# An antibody interface with a gammaproteobacterial transporting ATPase

The target is a transporting ATPase from Gammaproteobacteria, possibly a single domain of it: MNLTGRTDAVQAEFEKVEIKPQAVEWILSASCGFRFQVSCDNLSGDREPDRVVFTLKVREQVLRYLVQGMPERTQILSDRLRAYYKIDSLTAVHFPVPS

The starting antibody Fv, with heavy (HC) and light (LC) chains each numbered sequentially: VH: QVQLQQSGAELMNPGASVKISCKSTGYIFPNNAIEWVKQRPGHGLEWMGEIHAKKDLSNHNEKFKGKAIFTADASSNTAYMELSSLTSEDSAVYYCARRAQEGGGQLDYWGQGTLVTVSA VL: DVLMTQTPLSLPVSLGDQASISCRSSQTLDDDDGDNDLEWYLQKPGQSPKLLIYKVSKRASGVPDRVSGSGSGTDFTLKISRVEAEDLGVYYCFQSDVLSDTFGGGTKLEIK

Here is the predicted structure of the unmutated complex.
Amino acid sequence: MNLTGRTDAVQAEFEKVEIKPQAVEWILSASCGFRFQVSCDNLSGDREPDRVVFTLKVREQVLRYLVQGMPERTQILSDRLRAYYKIDSLTAVHFPVPS
Amino acid sequence: QVQLQQSGAELMNPGASVKISCKSTGYIFPNNAIEWVKQRPGHGLEWMGEIHAKKDLSNHNEKFKGKAIFTADASSNTAYMELSSLTSEDSAVYYCARRAQEGGGQLDYWGQGTLVTVSA
Amino acid sequence: DVLMTQTPLSLPVSLGDQASISCRSSQTLDDDDGDNDLEWYLQKPGQSPKLLIYKVSKRASGVPDRVSGSGSGTDFTLKISRVEAEDLGVYYCFQSDVLSDTFGGGTKLEIK
């Protein structure tokens, strides 16, 4: 068990369930021009190394959605938000690598 | 009439770099991602990554980060893959393929392949 | 990464036989729309791969009705109802769901 009370199997299952929803949240936040931070606190407290690693995984999913396609409802909402907030397109600068 | 035409075979020394081209015709090149796929002799297919010229984005299979660099030139409708620090494990046929904008993002058109041979 | 395991590795058949190829993923392949981004490709000797099936069961243009795909979750199947000479080659499944896109190891469909 790690210091958060998770085994490796529990951590992997958390990531499987949370990566896609948080990628959607990030895309929608970026569609409004807002900054986004991943949430890791549902299973234990956050630590900066765990947050950075998880953010990179969520970011990878965002980039896959942008290149390969996102869920229809997400695409529609992103399009409407970007039109309202006057953001032409989402690019890598909207999804910075965490530091 | 979508076509992807790849550059010709390459014979390379270990430690060198090689750049493979994939020229697209018959569609609006920057609107689709281009995928890169590796096939070693006697082995299966391995996804290396992709580039989307219009969105200025690329994604890598983690295994190939640091090995492969993807670029694109929208004015010539050409995607490129550069392989660095070549070893015998890089000897393979490399394919480019177009990812469809509709459906499931399937790889609907493929180039003819580029054989890279790294001398032992 | 998602591991895609194909069975069998080699499938010898007679022309006219039914062929069935299995692809199993190391984790569930689900998307938000209930469809999986699971595809099948055929590579004939000396040729580039060709798309046969996308979204588990949808046939690409020009693919005959005797080729069909099915499955869900972790288990996916490609079936050819009556094998013809043009069906021979290596079949690959492919997923593009989470983390890295992954091909299966391939199944060679060949004449007995």

Every structure and binding change here is a computer prediction, and none has been measured.

## The loops around target Arg64 and Gln68

Relative to the starting design, our first template, HC N59T seems to disfavor complex formation in the model. HC Asn59 rests against target Leu63 and hydrogen-bonds to its backbone, while the threonine variant has no reliable pose. The shorter, branched side chain may be unable to reach that backbone.

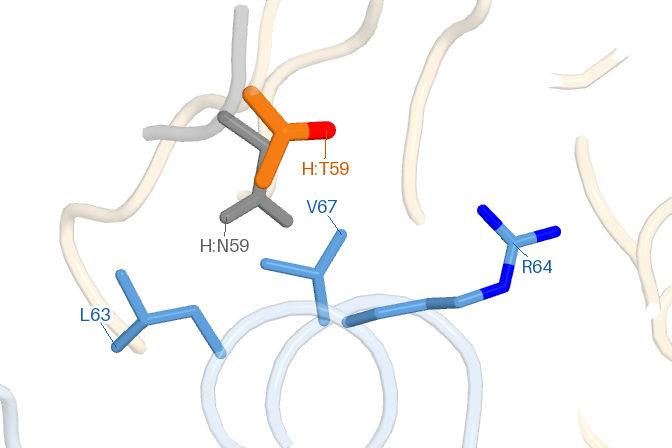
HC N59T near target Leu63, Arg64 and Val67, with the old side chain in gray, the new one in orange and target residues in blue. The close-ups each come from a single predicted structure, whose polar contacts are dashed; only those that persist from model to model count as bonds in the text.

The LC D101H variant is predicted to bind about as tightly as the template. LC Asp101 makes a salt bridge with target Arg64 and a hydrogen bond to target Gln68, whereas histidine simply leans on Arg64. HC Glu50 and Asn59 lose their hydrogen bonds too. New partners may compensate: LC Asp37 pairs with Arg64, and the backbones of HC Gly104 and LC Ser96 bond to Gln68.

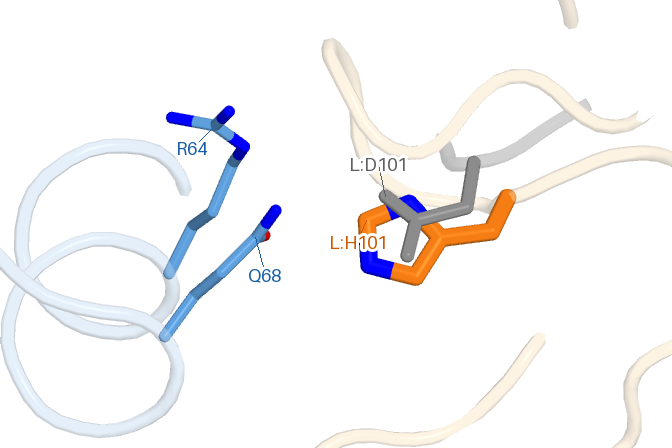
LC D101H with target Arg64 and Gln68.

In the computational screen, HC H52Y weakens binding. HC His52 sits against target Val67, and with tyrosine the model cannot place the antibody confidently. The larger ring may not fit there.

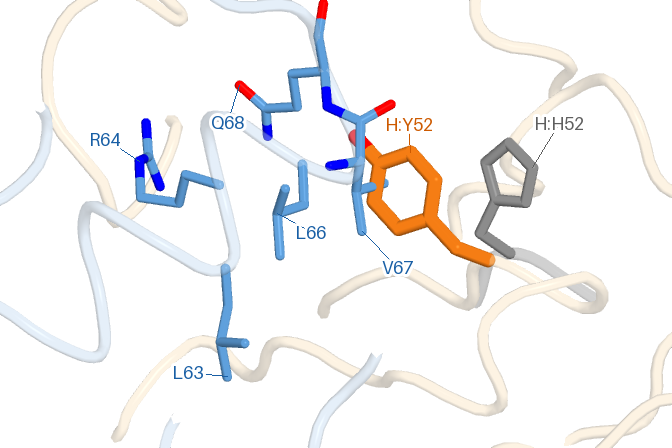
HC H52Y, laid onto the template's pose, near target Leu66, Val67 and Gln68.

HC R99K also appears to work against the modelled complex. HC Arg99 lies against target Gln68, and lysine leaves the pose uncertain. Both are positive, so arginine's reach or its flat guanidinium group is probably what counts.

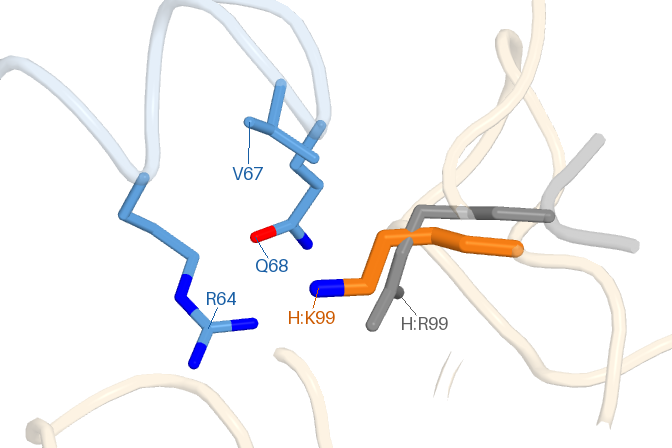
HC R99K near target Arg64, Val67 and Gln68.

The HC G105Y variant is expected to bind less tightly than the template. HC Gly105 only grazes target Gln68, yet tyrosine yields no dependable complex. Glycine may provide clearance or a backbone shape that CDR-H3 needs.

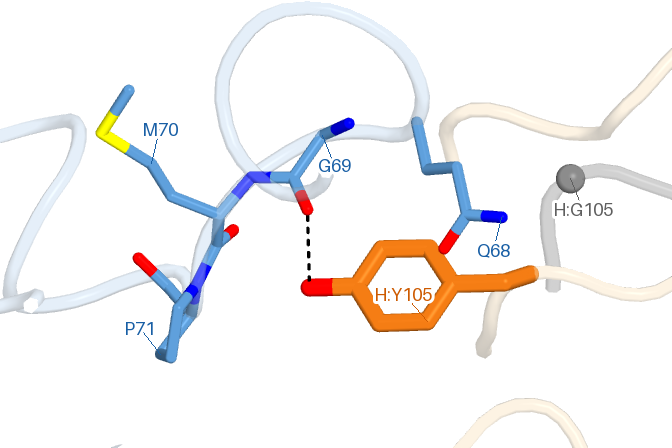
HC G105Y near target Gln68, Gly69, Met70 and Pro71.

LC S100Q leaves predicted binding essentially unchanged. LC Ser100 brushes target Arg64, and the longer glutamine hydrogen-bonds to target Glu60. Such a bond may do little more than replace one with water.

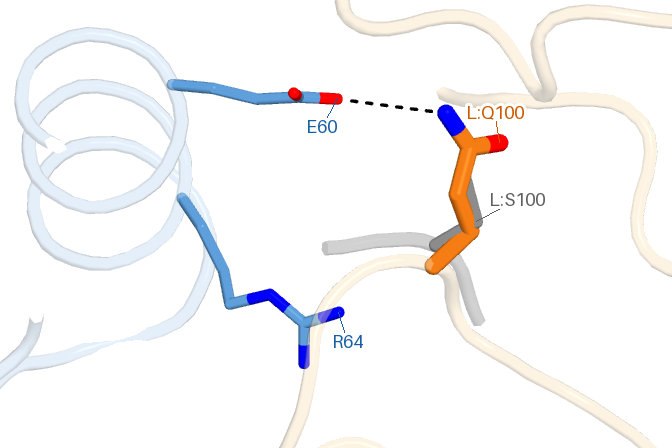
LC S100Q with target Glu60 and Arg64.

Together, LC T28V + D97E + S100R seem to disfavor the modelled complex. All three original residues make only glancing contact: Thr28 with target Lys16, Asp97 with target Lys20 and Arg64, and Ser100 with Arg64. The variant has no credible pose. An arginine near Arg64 could be repelled, but no swap can be singled out.

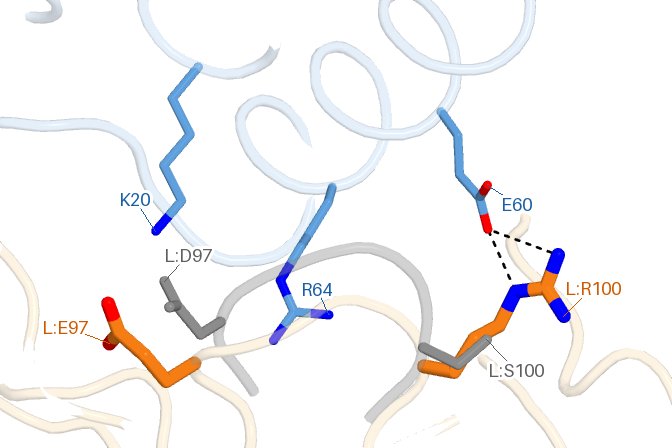
LC D97E + S100R near target Lys20, Glu60 and Arg64.

The HC E50D + S58P + N59Y variant is computed to bind less tightly than the template. HC Glu50 lies against target Val67 and hydrogen-bonds to Gln68, Ser58 skims target Leu63, and Asn59 bonds to that leucine's backbone. No convincing pose survives the swaps. A shorter acid, a rigid proline or a bulky ring could each be responsible.

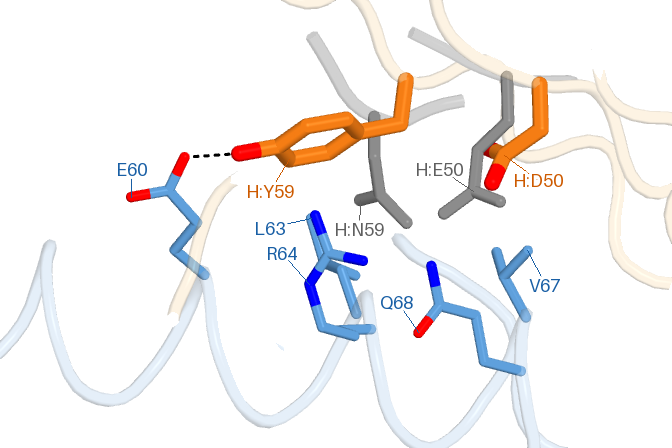
HC E50D + N59Y near target Leu63, Arg64, Val67 and Gln68.

## CDR-L1 and the target's N-terminal stretch

In the screen, LC Q27W is predicted to strengthen binding greatly. LC Gln27 has no lasting target contact, but tryptophan lies against target Glu15 and Lys16, whose side-chain carbons can offer a ring a greasy surface. The LC Ser26 backbone now bonds to Lys16, LC Leu99 meets target Ile19, and HC Lys55 bonds to the target Val67 backbone, although HC Asn59 loses its hydrogen bond. The gain plausibly comes from this wider footprint. This variant becomes the template.

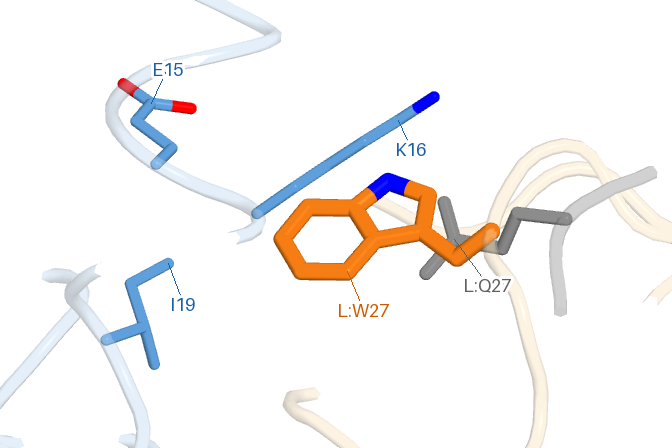
LC Q27W with target Glu15, Lys16 and Ile19.

Against that template, HC L57F + HC N59H + LC W27Y seem to disfavor the computed complex strongly. HC Leu57 nestles against target Leu66, Val67 and Thr91, HC Asn59 only skirts the target helix, and LC Trp27 covers Glu15 and Lys16. The variant cannot be placed reliably. Crowding in CDR-H2 and a smaller ring in CDR-L1 are both possible causes.

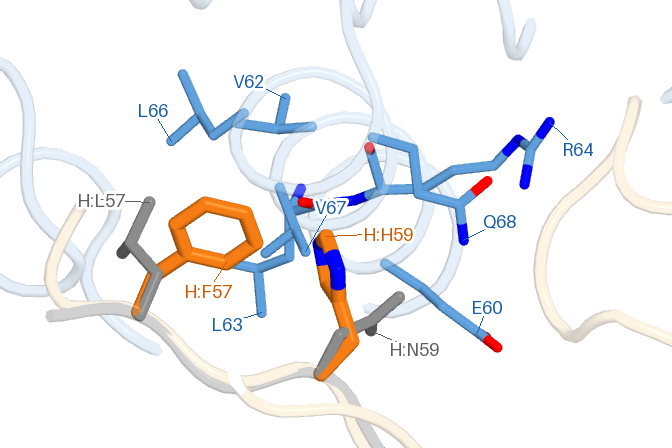
HC L57F + N59H, laid onto the template's pose, near target Leu63, Leu66 and Val67.

## CDR-L3 against the target helix

The LC D101Y variant is predicted to bind far less tightly than the template. Tyrosine still hydrogen-bonds to target Gln68 but trades the Arg64 salt bridge for plain contact. The pose shifts, and HC Glu50 lets go of Gln68. LC Asp37 and Ser96 step in, as they do with histidine, so the contacts alone do not explain the different outcome. Tyrosine's bulk or the changed template may matter.

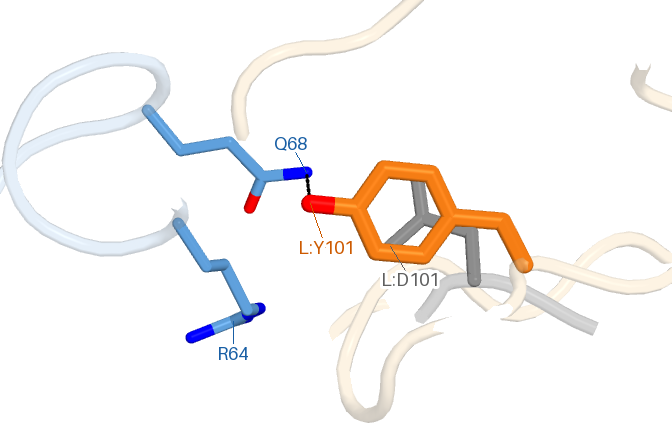
LC D101Y with target Arg64 and Gln68.

In the screen, LC L99Y sharply weakens computed binding. LC Leu99 fits against target Ile19 and Glu60, with its backbone bonded to target Gln61. Tyrosine gives no trustworthy pose, suggesting that this niche suits a compact aliphatic group better than a long ring.

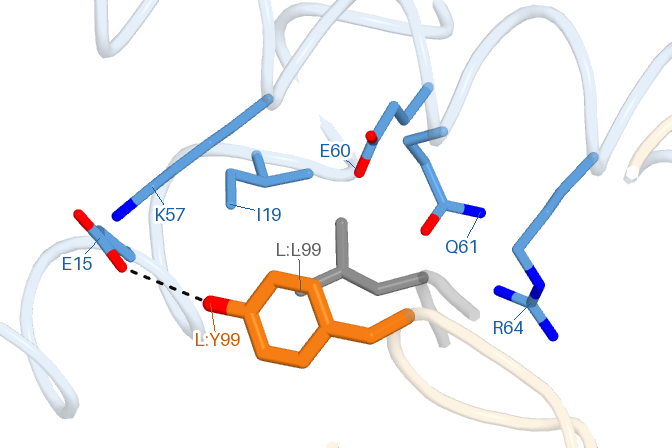
LC L99Y near target Ile19, Glu60 and Gln61.

Relative to the template, LC D101G seems to disfavor the modelled complex heavily. Glycine has no side chain to offer target Arg64 or Gln68, and the pose becomes uncertain. Taken with histidine and tyrosine, this suggests that the position needs a moderately sized polar residue, though not necessarily a charge.

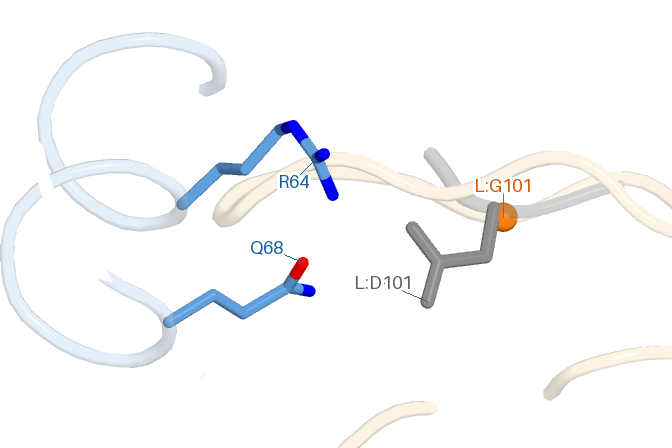
LC D101G, laid onto the template's pose, near target Arg64 and Gln68.

## CDR-H3 and the acidic light-chain residues

The HC H52S + Q101N + G103P variant is expected to bind about as tightly as the template. Serine at HC 52 grazes target Val67, just as histidine does in this template, and neither amide at HC 101 holds a contact. HC Pro103 newly touches target Gly69, with no evident net benefit. Serine's acceptability in this company fits the idea that tyrosine is too large for position 52.

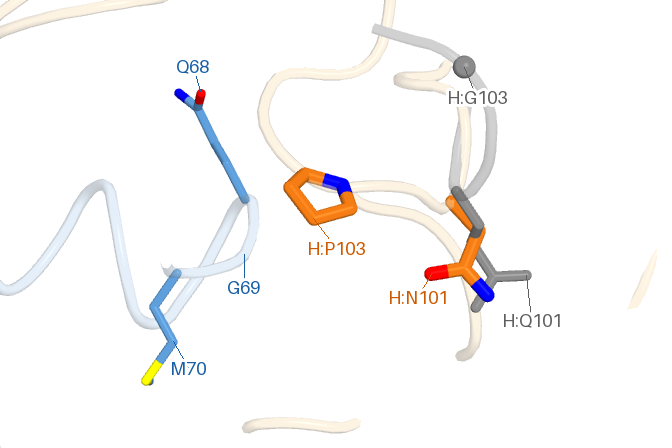
HC Q101N + G103P near target Gln68, Gly69 and Met70, with the old binder laid onto the new pose.

HC Q101N + HC G103P + LC D32Y likewise leave predicted binding about level. LC Asp32 has no steady partner in this template, while tyrosine reaches target Lys20, Pro21 and Val24. HC Pro103 again meets Gly69, HC Asn101 stays clear, and HC Gly104 forms a backbone-to-backbone hydrogen bond with target Gln68. The contacts do not reveal why these additions bring no gain.

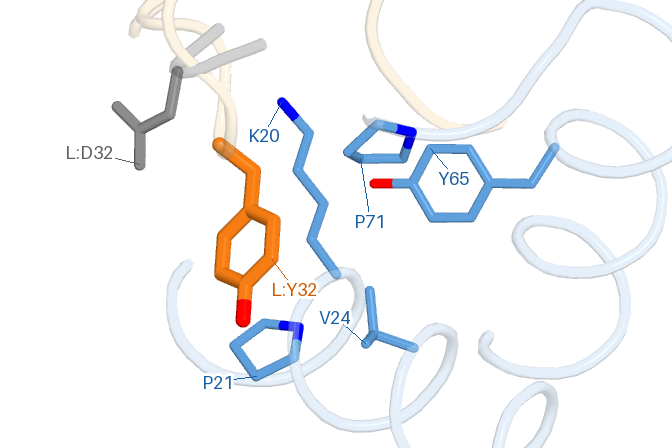
LC D32Y near target Lys20, Pro21 and Val24, with the old binder laid onto the new pose.

In the model, LC D97S seems to disfavor complex formation strongly. With Trp27 present, LC Asp97 forms a salt bridge with target Lys20, and its backbone bonds to target Arg64. The serine variant finds no secure pose, probably because a negative charge is valuable between these basic residues.

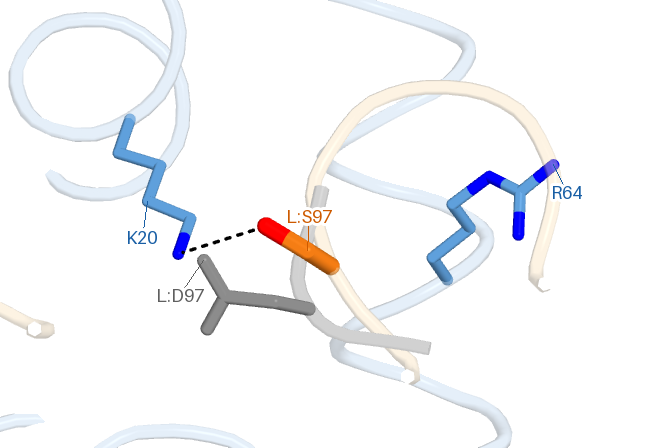
LC D97S near target Lys20 and Arg64.

## Around target Val67 and Gln68

The HC L57I + HC Q101N + LC W27Q variant is predicted to bind more tightly than the template. Like leucine, HC Ile57 contacts target Leu66 and Val67, but it adds Leu63 and exchanges Thr91 for Ala92. HC Lys55 gives up its bond to Val67 and gains a backbone bond with Ala92, while HC Asn59 regains the Leu63 backbone. HC Asn101 still has no lasting contact.

The restored LC Gln27 only brushes target Lys16, LC Ser26 loses its bond there, and LC Asp97 now holds target Lys20 through its backbone instead of a salt bridge. Isoleucine's fit to the hydrophobic patch is a plausible source of the gain, but it is never tested alone. All three swaps enter the template, so the tryptophan is dropped.

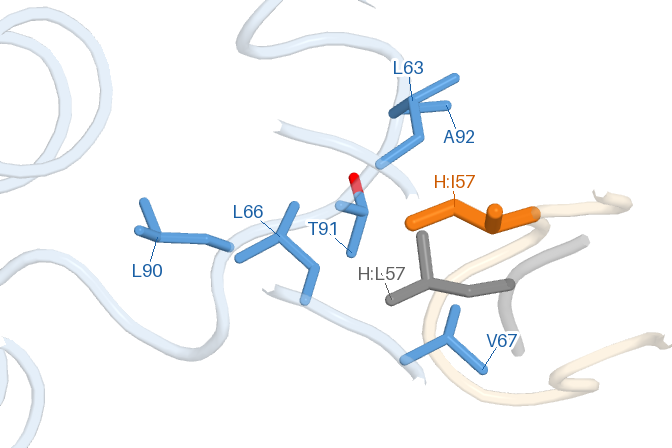
HC L57I with target Leu63, Leu66, Val67 and Ala92.

In the screen, LC S96F is predicted to strengthen binding. LC Ser96 scarcely reaches target Gln68, whereas phenylalanine lies against it, perhaps shielding its hydrogen bonds from water. That apparently outweighs LC Asp32 losing contact with target Pro71 and LC Asp35 approaching the like-charged target Glu72. The swap is kept.

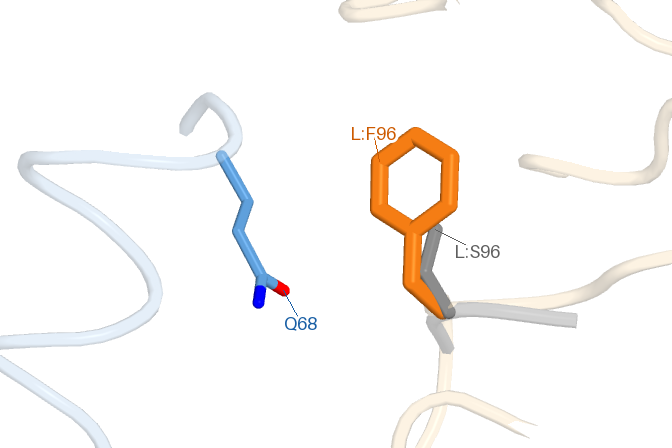
LC S96F with target Gln68.

## What the target wants

The best design carries HC L57I + HC Q101N + LC S96F. Its predicted binding is far stronger than the starting design's, with moderate confidence in the modelled interface.

Its sequence is: VH: QVQLQQSGAELMNPGASVKISCKSTGYIFPNNAIEWVKQRPGHGLEWMGEIHAKKDISNHNEKFKGKAIFTADASSNTAYMELSSLTSEDSAVYYCARRANEGGGQLDYWGQGTLVTVSA VL: DVLMTQTPLSLPVSLGDQASISCRSSQTLDDDDGDNDLEWYLQKPGQSPKLLIYKVSKRASGVPDRVSGSGSGTDFTLKISRVEAEDLGVYYCFQFDVLSDTFGGGTKLEIK

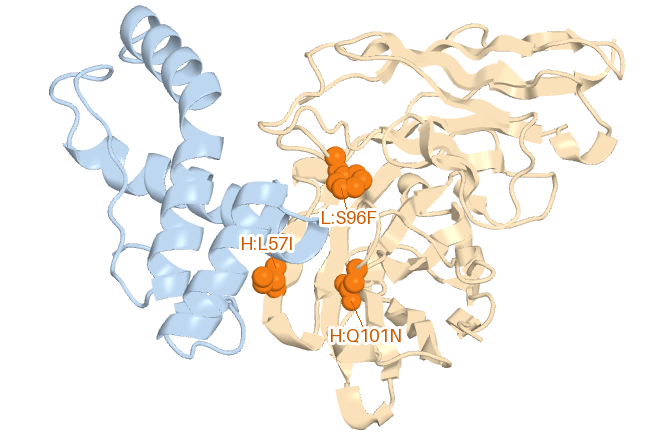
The final complex, with the target in pale blue, the binder in pale orange and side chains that differ from the start as orange spheres.

The predictions favor a binder centered on the target helix from Glu60 to Gln68. Target Gln68 takes hydrogen bonds from HC Glu50 and LC Asp101, with HC Arg99 and an aromatic LC Phe96 alongside. Asp101 also pairs with target Arg64, and although histidine can substitute in the starting design, it brings no gain. On the hydrophobic patch of target Leu63, Leu66, Val67 and Ala92, the favored arrangement has aliphatic HC Ile57, a modestly sized residue at HC 52, and HC Asn59 and Lys55 bonding to the target backbone.

Toward the target's N-terminal stretch, the model prefers leucine at LC 99 and aspartate at LC 97. Tryptophan at LC 27 helps the starting design greatly, but the best design does without it.

The predictions argue against tyrosine at HC 52, HC 105, LC 99 or LC 101, against stripping LC 101 to glycine or LC 97 to serine, and against even the conservative-looking HC N59T and R99K. They favor added bulk only in select places, such as LC 96, where a ring can lie against the target while the hydrogen bonds to Gln68 stay intact.